# Fitting a minibinder to a partly oily, partly charged surface

The bacillibactin transport regulator from Martelella poses a mixed chemical problem. One part of the site offers helices rich in leucine, valine and methionine, with charged residues around them. Another presents arginines, histidines and exposed backbone. A binder has to cover the oily surface while finding partners for the polar groups it pulls away from water.

The target sequence, which may be one domain of the protein: MPDATASLKMPNRSAQTGAEGSSSDVSNIVMHALLLIGHDRSKALDCLDRAREMMATSEEQTASAPPAALPPVAKGGLAPWQISKIKRYINENIDESITLLVLAGQLRLSVSYFSAAFKVSFGVSPHAYIVAQRVERAKQRIALTDASLSEIALDCGLADQAHLSRIFRRHTGYTPSGWRRACASGMEGRLS

The starting design, an 87-residue minibinder with four helices: SPEEAVARLIYRLRILLRIFQRMMARGELSPRQIRFMLRLFIRQTEMLAKGSSPAAVREYLEDEEEENADEAEFDLVYDIFFDVLFN

Binder helices 1 and 2 face the oily region, and helices 3 and 4 face the more polar one. Each trial makes replacements in the working design, the best version so far. All structures and outcomes here are computed predictions, with no experimental measurement behind them.

## 1. Arg14 to Trp and Ile42 to Trp

Incorporating these tryptophans is predicted to leave affinity about the same. On helix 1, Trp14 keeps the arginine's contact with target Met31 and Leu35 but loses Leu34. On helix 2, Trp42 still lies against target Leu48 and Arg52, trades Ala51 for Met55, and hydrogen-bonds to the Leu48 backbone. There appears to be room for large rings, but the starting design stays.

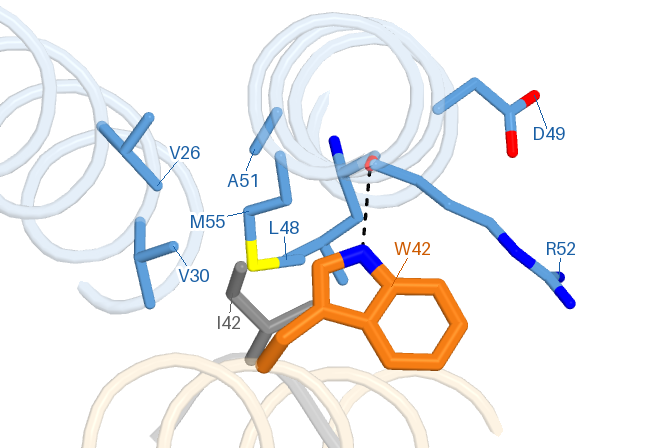
Ile42 to Trp near target Leu48, Arg52 and Met55, with the old side chain gray, the new one orange and target residues blue. Each close-up shows one of several predicted models, with close polar atoms joined by dashes; the description keeps to bonds found in a majority of the models.

## 2. Leu38 to Val and Leu76 to Thr

The expected effect of this pair is that binding gets neither stronger nor weaker. The shorter Val38 on helix 2 keeps target Val26 and Met55 but no longer reaches Ser23 or Ser27. On helix 4, Thr76 gives up target Val111 and Ser112 and only grazes Ser115. The lost contacts seem dispensable, and neither replacement is kept.

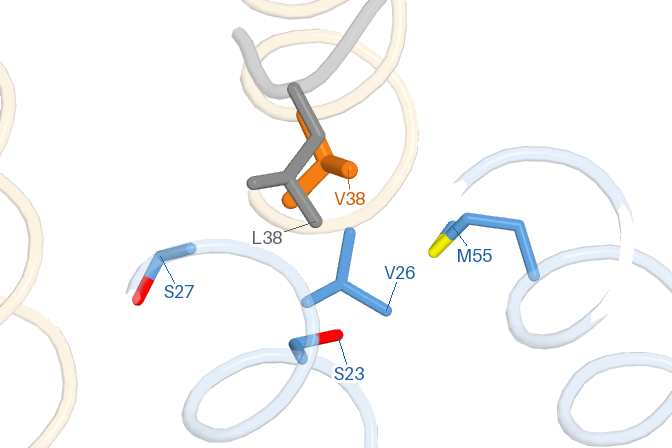
Leu38 to Val beside target Ser23, Val26, Ser27 and Met55.

## 3. Leu48 to Gln, Asp63 to Ala and Glu65 to Leu

When these replacements are applied, binding is predicted to persist largely unchanged. Binder position 48 only brushes target Ile37 either way. On helix 3, Ala63 loses the salt bridges to target Arg166 and Arg170, and Leu65 loses the hydrogen bond to target His127. Binder Glu62 gains a salt bridge to Arg170, so neighboring acids may cover for one another. Nothing carries forward.

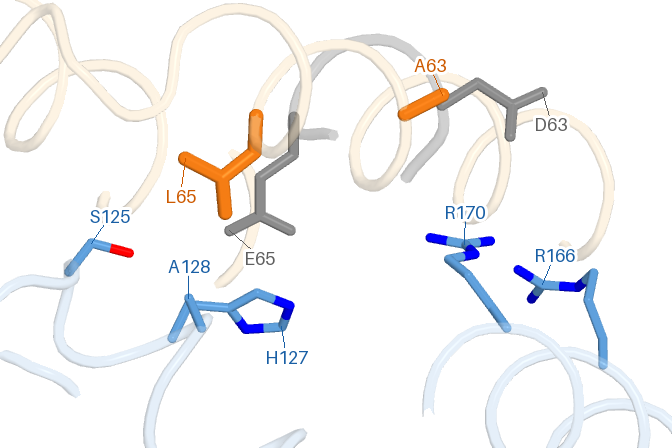
Glu65 to Leu and Asp63 to Ala, with target His127, Arg166 and Arg170.

## 4. Glu59 to Trp, Phe82 to Tyr and Asn87 to Tyr

With these aromatic replacements, the binder's predicted hold is essentially unchanged. Trp59 on helix 3 rests against target Ala162 and Arg166 but loses a backbone hydrogen bond to the latter. Tyr82 on helix 4 meets target His127 as phenylalanine does. At the binder's tail, Tyr87 exchanges hydrogen bonds to target Ser97 and Ile98 for one to Arg134. The working design stands.

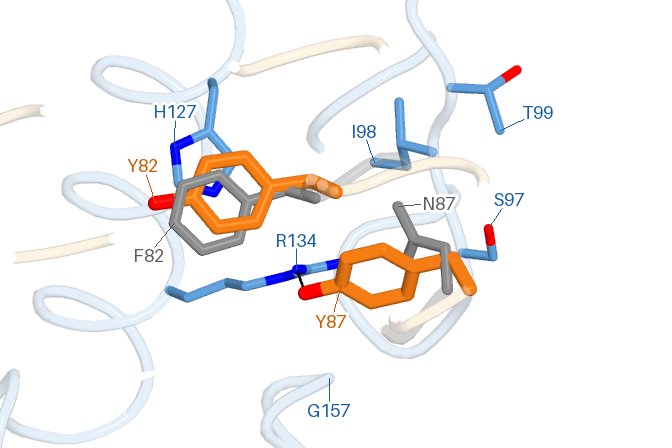
Asn87 to Tyr and Phe82 to Tyr, with target Ser97, Ile98, His127 and Arg134.

## 5. Met24 to Lys, Ala72 to Ser and Asp75 to Asn

As for this set, modelled binding is about the same. Lys24 on helix 1 adds hydrogen bonds to target Ser24 and the Glu20 backbone, where methionine offers only packing. On helix 4, neutral Asn75 loses the salt bridge to target Lys119, which position 72 hardly reaches in either form. Gains and losses may cancel, and the set is dropped.

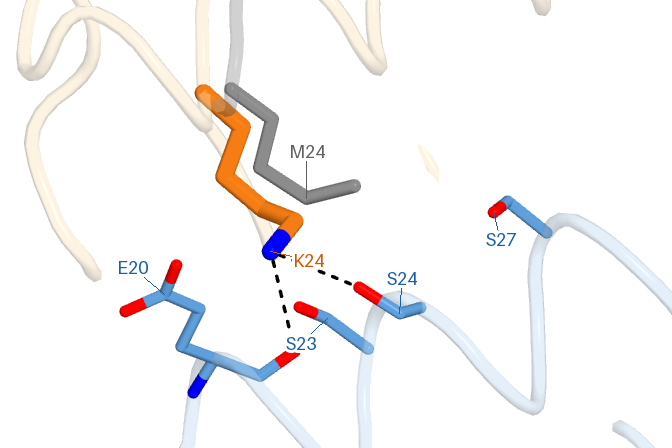
Met24 to Lys near target Glu20, Ser23 and Ser24.

## 6. Arg14 to Lys, Gln44 to Met and Lys50 to Arg

Incorporating these replacements is predicted to boost affinity. Lys14 lies against target Met31, Leu34 and Leu35, just as arginine does. On helix 2, Arg50 preserves the contact with target Leu45, and position 44 has no lasting target contact before or after. Some polar contacts elsewhere even disappear, so the interface does not explain the gain. All three replacements enter the working design.

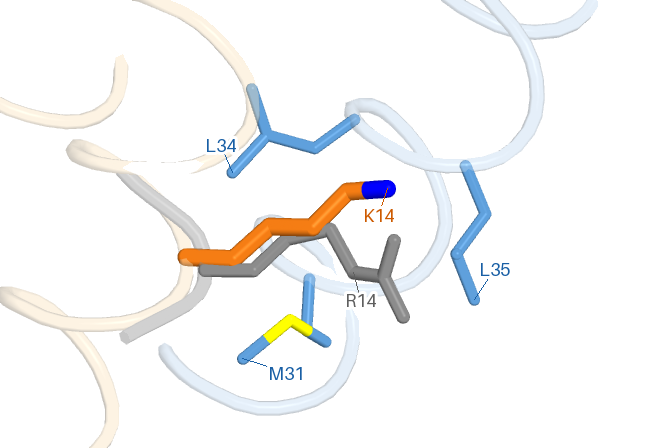
Arg14 to Lys against target Met31, Leu34 and Leu35.

## 7. Leu38 to Phe, Ile42 to Asn and Arg58 to Lys

The expected effect of this combination is that binding gets much weaker. Phe38 keeps leucine's partners, but Asn42 touches target Leu48 in place of Ala51 and Arg52, and Lys58 on helix 3 nearly lets go of target His163. Helix 1 also loses contacts with target Ser24, Ser27 and Asn28. A polar amide in oily surroundings is a plausible cost, though its effect is not isolated. All are discarded.

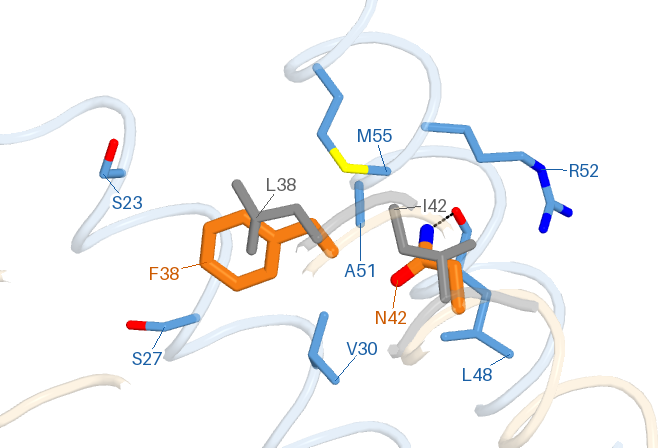
Leu38 to Phe and Ile42 to Asn among target Ser27, Leu48, Ala51, Arg52 and Met55.

## 8. Arg18 to Tyr, Gln21 to Thr and Leu38 to Asn

When these replacements are made, binding is expected to stay about level. On helix 1, Tyr18 leaves target Met31, and Thr21 loses the hydrogen bonds to target Ser27 and Asn28. Asn38 retains only target Val26 and Met55. Binder Phe41 settles against target Val30, which may offset those losses. The working design is unchanged.

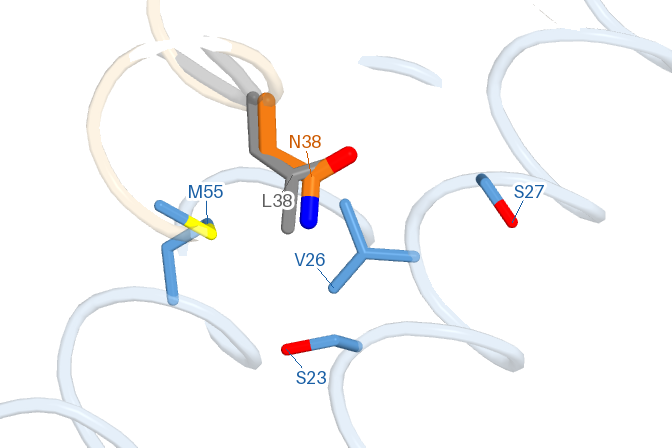
Leu38 to Asn beside target Ser23, Val26, Ser27 and Met55.

## 9. Arg39 to Lys, Ile42 to Ser and Leu48 to Phe

With these helix 2 replacements, the predicted hold on the target loosens. Lys39 lacks the arginine's salt bridge to target Glu59, and Phe48, like leucine, only skims target Ile37. Small, polar Ser42 gives up close packing with target Ala51 and Arg52. Together with trial 7, this suggests that position 42 needs nonpolar bulk, although both trials include other changes. None is kept.

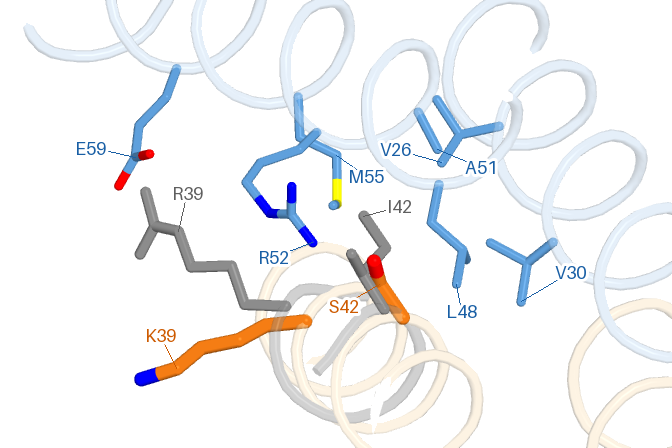
Ile42 to Ser and Arg39 to Lys, with target Ala51, Arg52, Met55 and Glu59.

## 10. Ile34 to Leu and Ala49 to Glu

For this helix 2 pair, computed binding suffers. Position 34 remains at the fringe of target Ser23. Ala49 fits against target Ile37 and Leu45, and glutamate extends further to Arg41 and Ala44 without forming a salt bridge. An unpaired charge beside oily side chains may cost more than the extra contact returns. The pair is rejected.

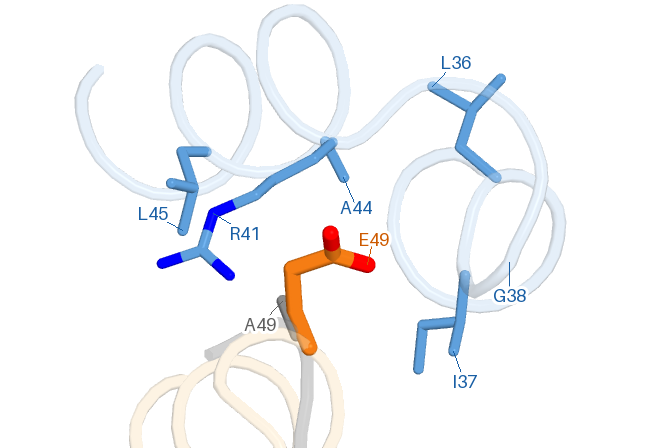
Ala49 to Glu among target Ile37, Arg41, Ala44 and Leu45.

## 11. Leu17 to Trp, Thr45 to Met and Glu46 to Gln

Incorporating this set is not expected to alter affinity appreciably. Trp17 on helix 1 trades target Met31 for Leu34. On helix 2, Met45 adds target Ile37 to threonine's contacts, while Gln46 swaps the salt bridge with target Arg52 for a hydrogen bond to Asp49. Binder Leu13 and Lys14 lose some packing, so the larger residues seem mainly to redistribute contact. The working design stays.

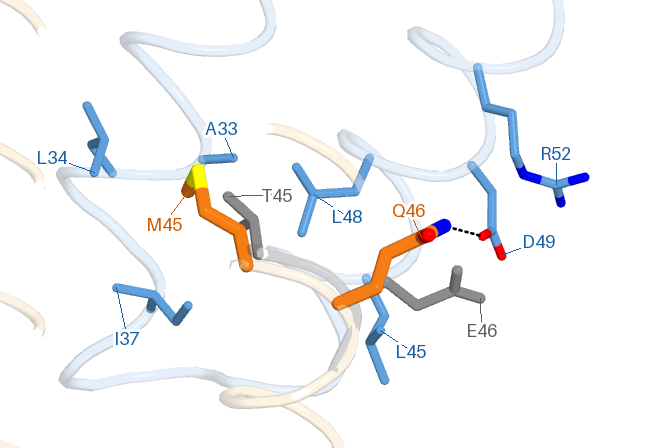
Thr45 to Met and Glu46 to Gln, with target Ile37, Leu48, Asp49 and Arg52.

## 12. Phe41 to Ile and Glu65 to Ala

The predicted effect of these replacements is that binding gets weaker. Position 41 on helix 2 only grazes target Val30 either way, and Ala65 cannot make glutamate's hydrogen bond to target His127. Binder Phe20 and Thr45 also lose contact with target Ser27 and Ala33, respectively. The Phe41 ring may support nearby packing, but this trial cannot separate the two replacements. The pair is set aside.

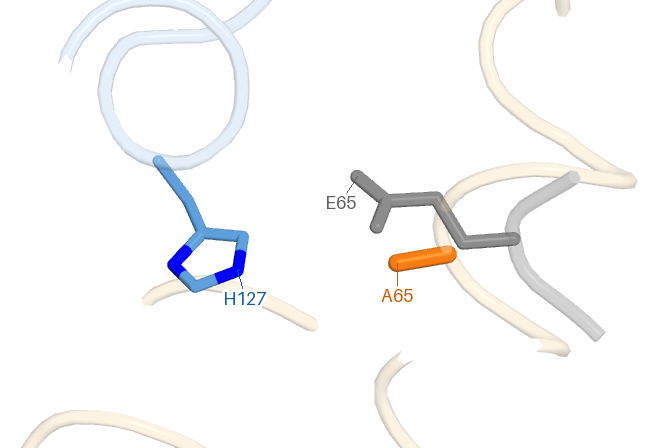
Glu65 to Ala beside target His127.

## 13. Gln21 to Arg and Glu46 to Asp

When this pair is applied, binding is expected to weaken. Arg21 still hydrogen-bonds to target Ser27 and Asn28, and Asp46 still pairs with target Arg52, so the contacts offer no clear explanation. A longer donor or a shorter acid might reach the same partners with more strain. Neither is adopted.

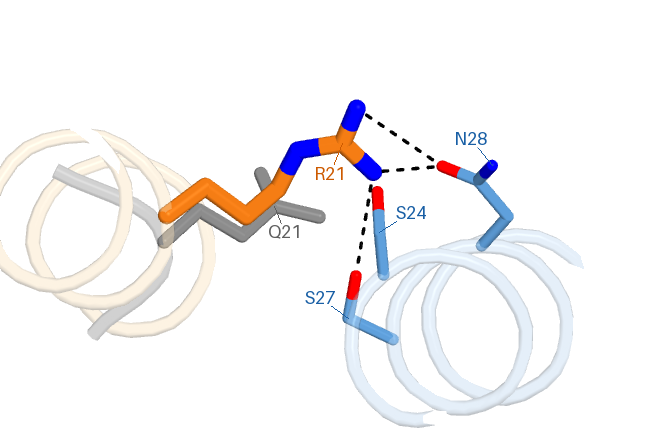
Gln21 to Arg near target Ser24, Ser27 and Asn28.

## 14. Arg43 to Gln and Glu65 to Ala

With these replacements, the binder's modelled hold tightens. On helix 2, Arg43 has no stable target partner, whereas Gln43 hydrogen-bonds to target Arg52 and may also relieve repulsion between positive charges. Ala65 again loses the bond to target His127. Since Ala65 also appears in trial 12, the opposite outcomes probably reflect the accompanying replacements. Both Gln43 and Ala65 join the working design.

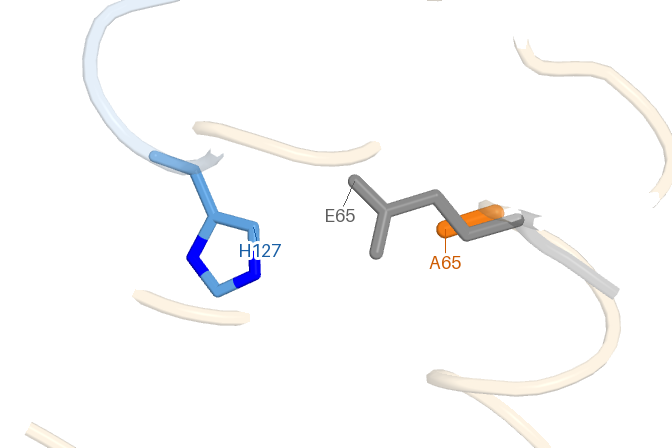
Glu65 to Ala, shown with target His127.

## 15. Arg39 to Glu and Leu48 to Val

In the case of this pair, predicted binding suffers badly. Glu39 and Val48 make closer contact with target Met55 and Ile37, respectively, than their predecessors do. However, binder Phe20, Met24 and Thr45 each lose packing. Reversing the charge at position 39 may bring repulsion from target Glu59, though the valine could also contribute. Both are discarded.

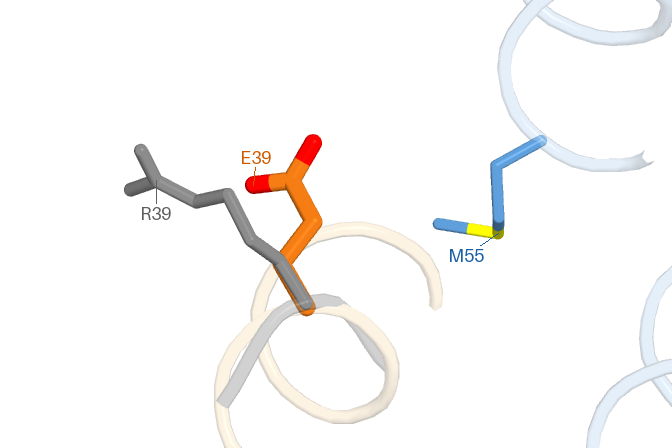
Arg39 to Glu beside target Met55.

## 16. Glu46 to Tyr and Gly51 to Tyr

Incorporating these tyrosines is predicted to reduce affinity sharply. Tyr46 lies against target Leu45 and Arg52 but cannot keep the salt bridge. In the loop after helix 2, Gly51 brushes target Arg41, while Tyr51 finds no steady partner. Trial 11 loses the same salt bridge without a net penalty, so ring bulk or lost loop flexibility may matter more here. The working design stands.

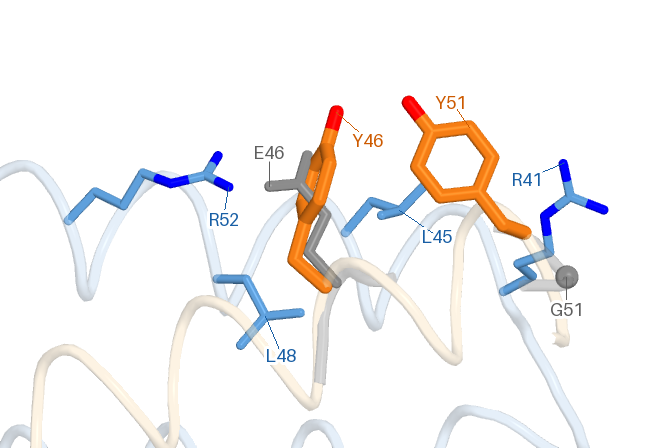
Glu46 to Tyr and Gly51 to Tyr, with target Arg41, Leu45, Leu48 and Arg52.

## 17. Phe20 to Met and Ala72 to Ser

The expected effect of this pair is little change in binding. Met20 on helix 1 touches target Ser27 more lightly than phenylalanine does, and Ser72 remains barely within reach of target Lys119. Both positions seem to tolerate these modest changes, and neither is carried forward.

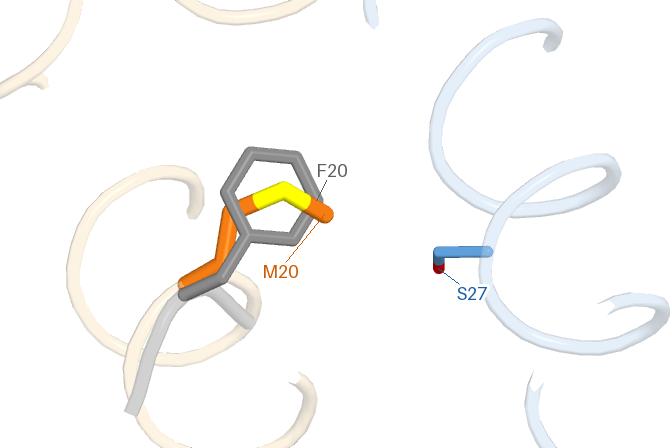
Phe20 to Met beside target Ser27.

## What this target wants from a binder

The best design comes from trial 14 and is predicted to bind far better than the start. It carries Arg14 to Lys, Arg43 to Gln, Gln44 to Met, Lys50 to Arg and Glu65 to Ala.

Its sequence: SPEEAVARLIYRLKILLRIFQRMMARGELSPRQIRFMLRLFIQMTEMLARGSSPAAVREYLEDEAEENADEAEFDLVYDIFFDVLFN

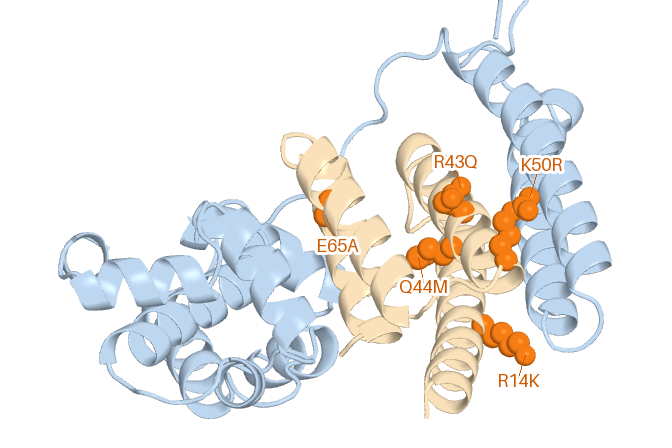
The final complex, with the target pale blue, the binder pale orange and side chains that differ from the start as orange spheres.

The predictions favor a largely nonpolar face on helices 1 and 2. Binder Ile10, Leu13, Lys14 and Leu17 cover the target helix bearing Met31, Leu34 and Ile37, and binder Leu38, Ile42, Thr45 and Ala49 extend that surface. Position 42 appears to want hydrophobic bulk, whether isoleucine or tryptophan, and position 49 seems suited to a small, uncharged residue. Position 38 is more forgiving of smaller side chains. At the rim, binder Gln43 and Glu46 provide polar partners for target Arg52.

On the polar side, the favored design sets acids at positions 59, 62, 63 and 66 against target Arg166 and Arg170. Binder Asp75 pairs with target Lys119, while binder Asp79 and Asp83 hydrogen-bond to target backbone. Some polar contacts appear expendable, including those at binder positions 63, 65 and 75.

The predictions argue against small polar residues at binder position 42, acids at 39 or 49, tyrosines at 46 and 51, Arg21 combined with Asp46, and loss of the Phe41 ring. Each of these cautions is inferred from replacements made in combination.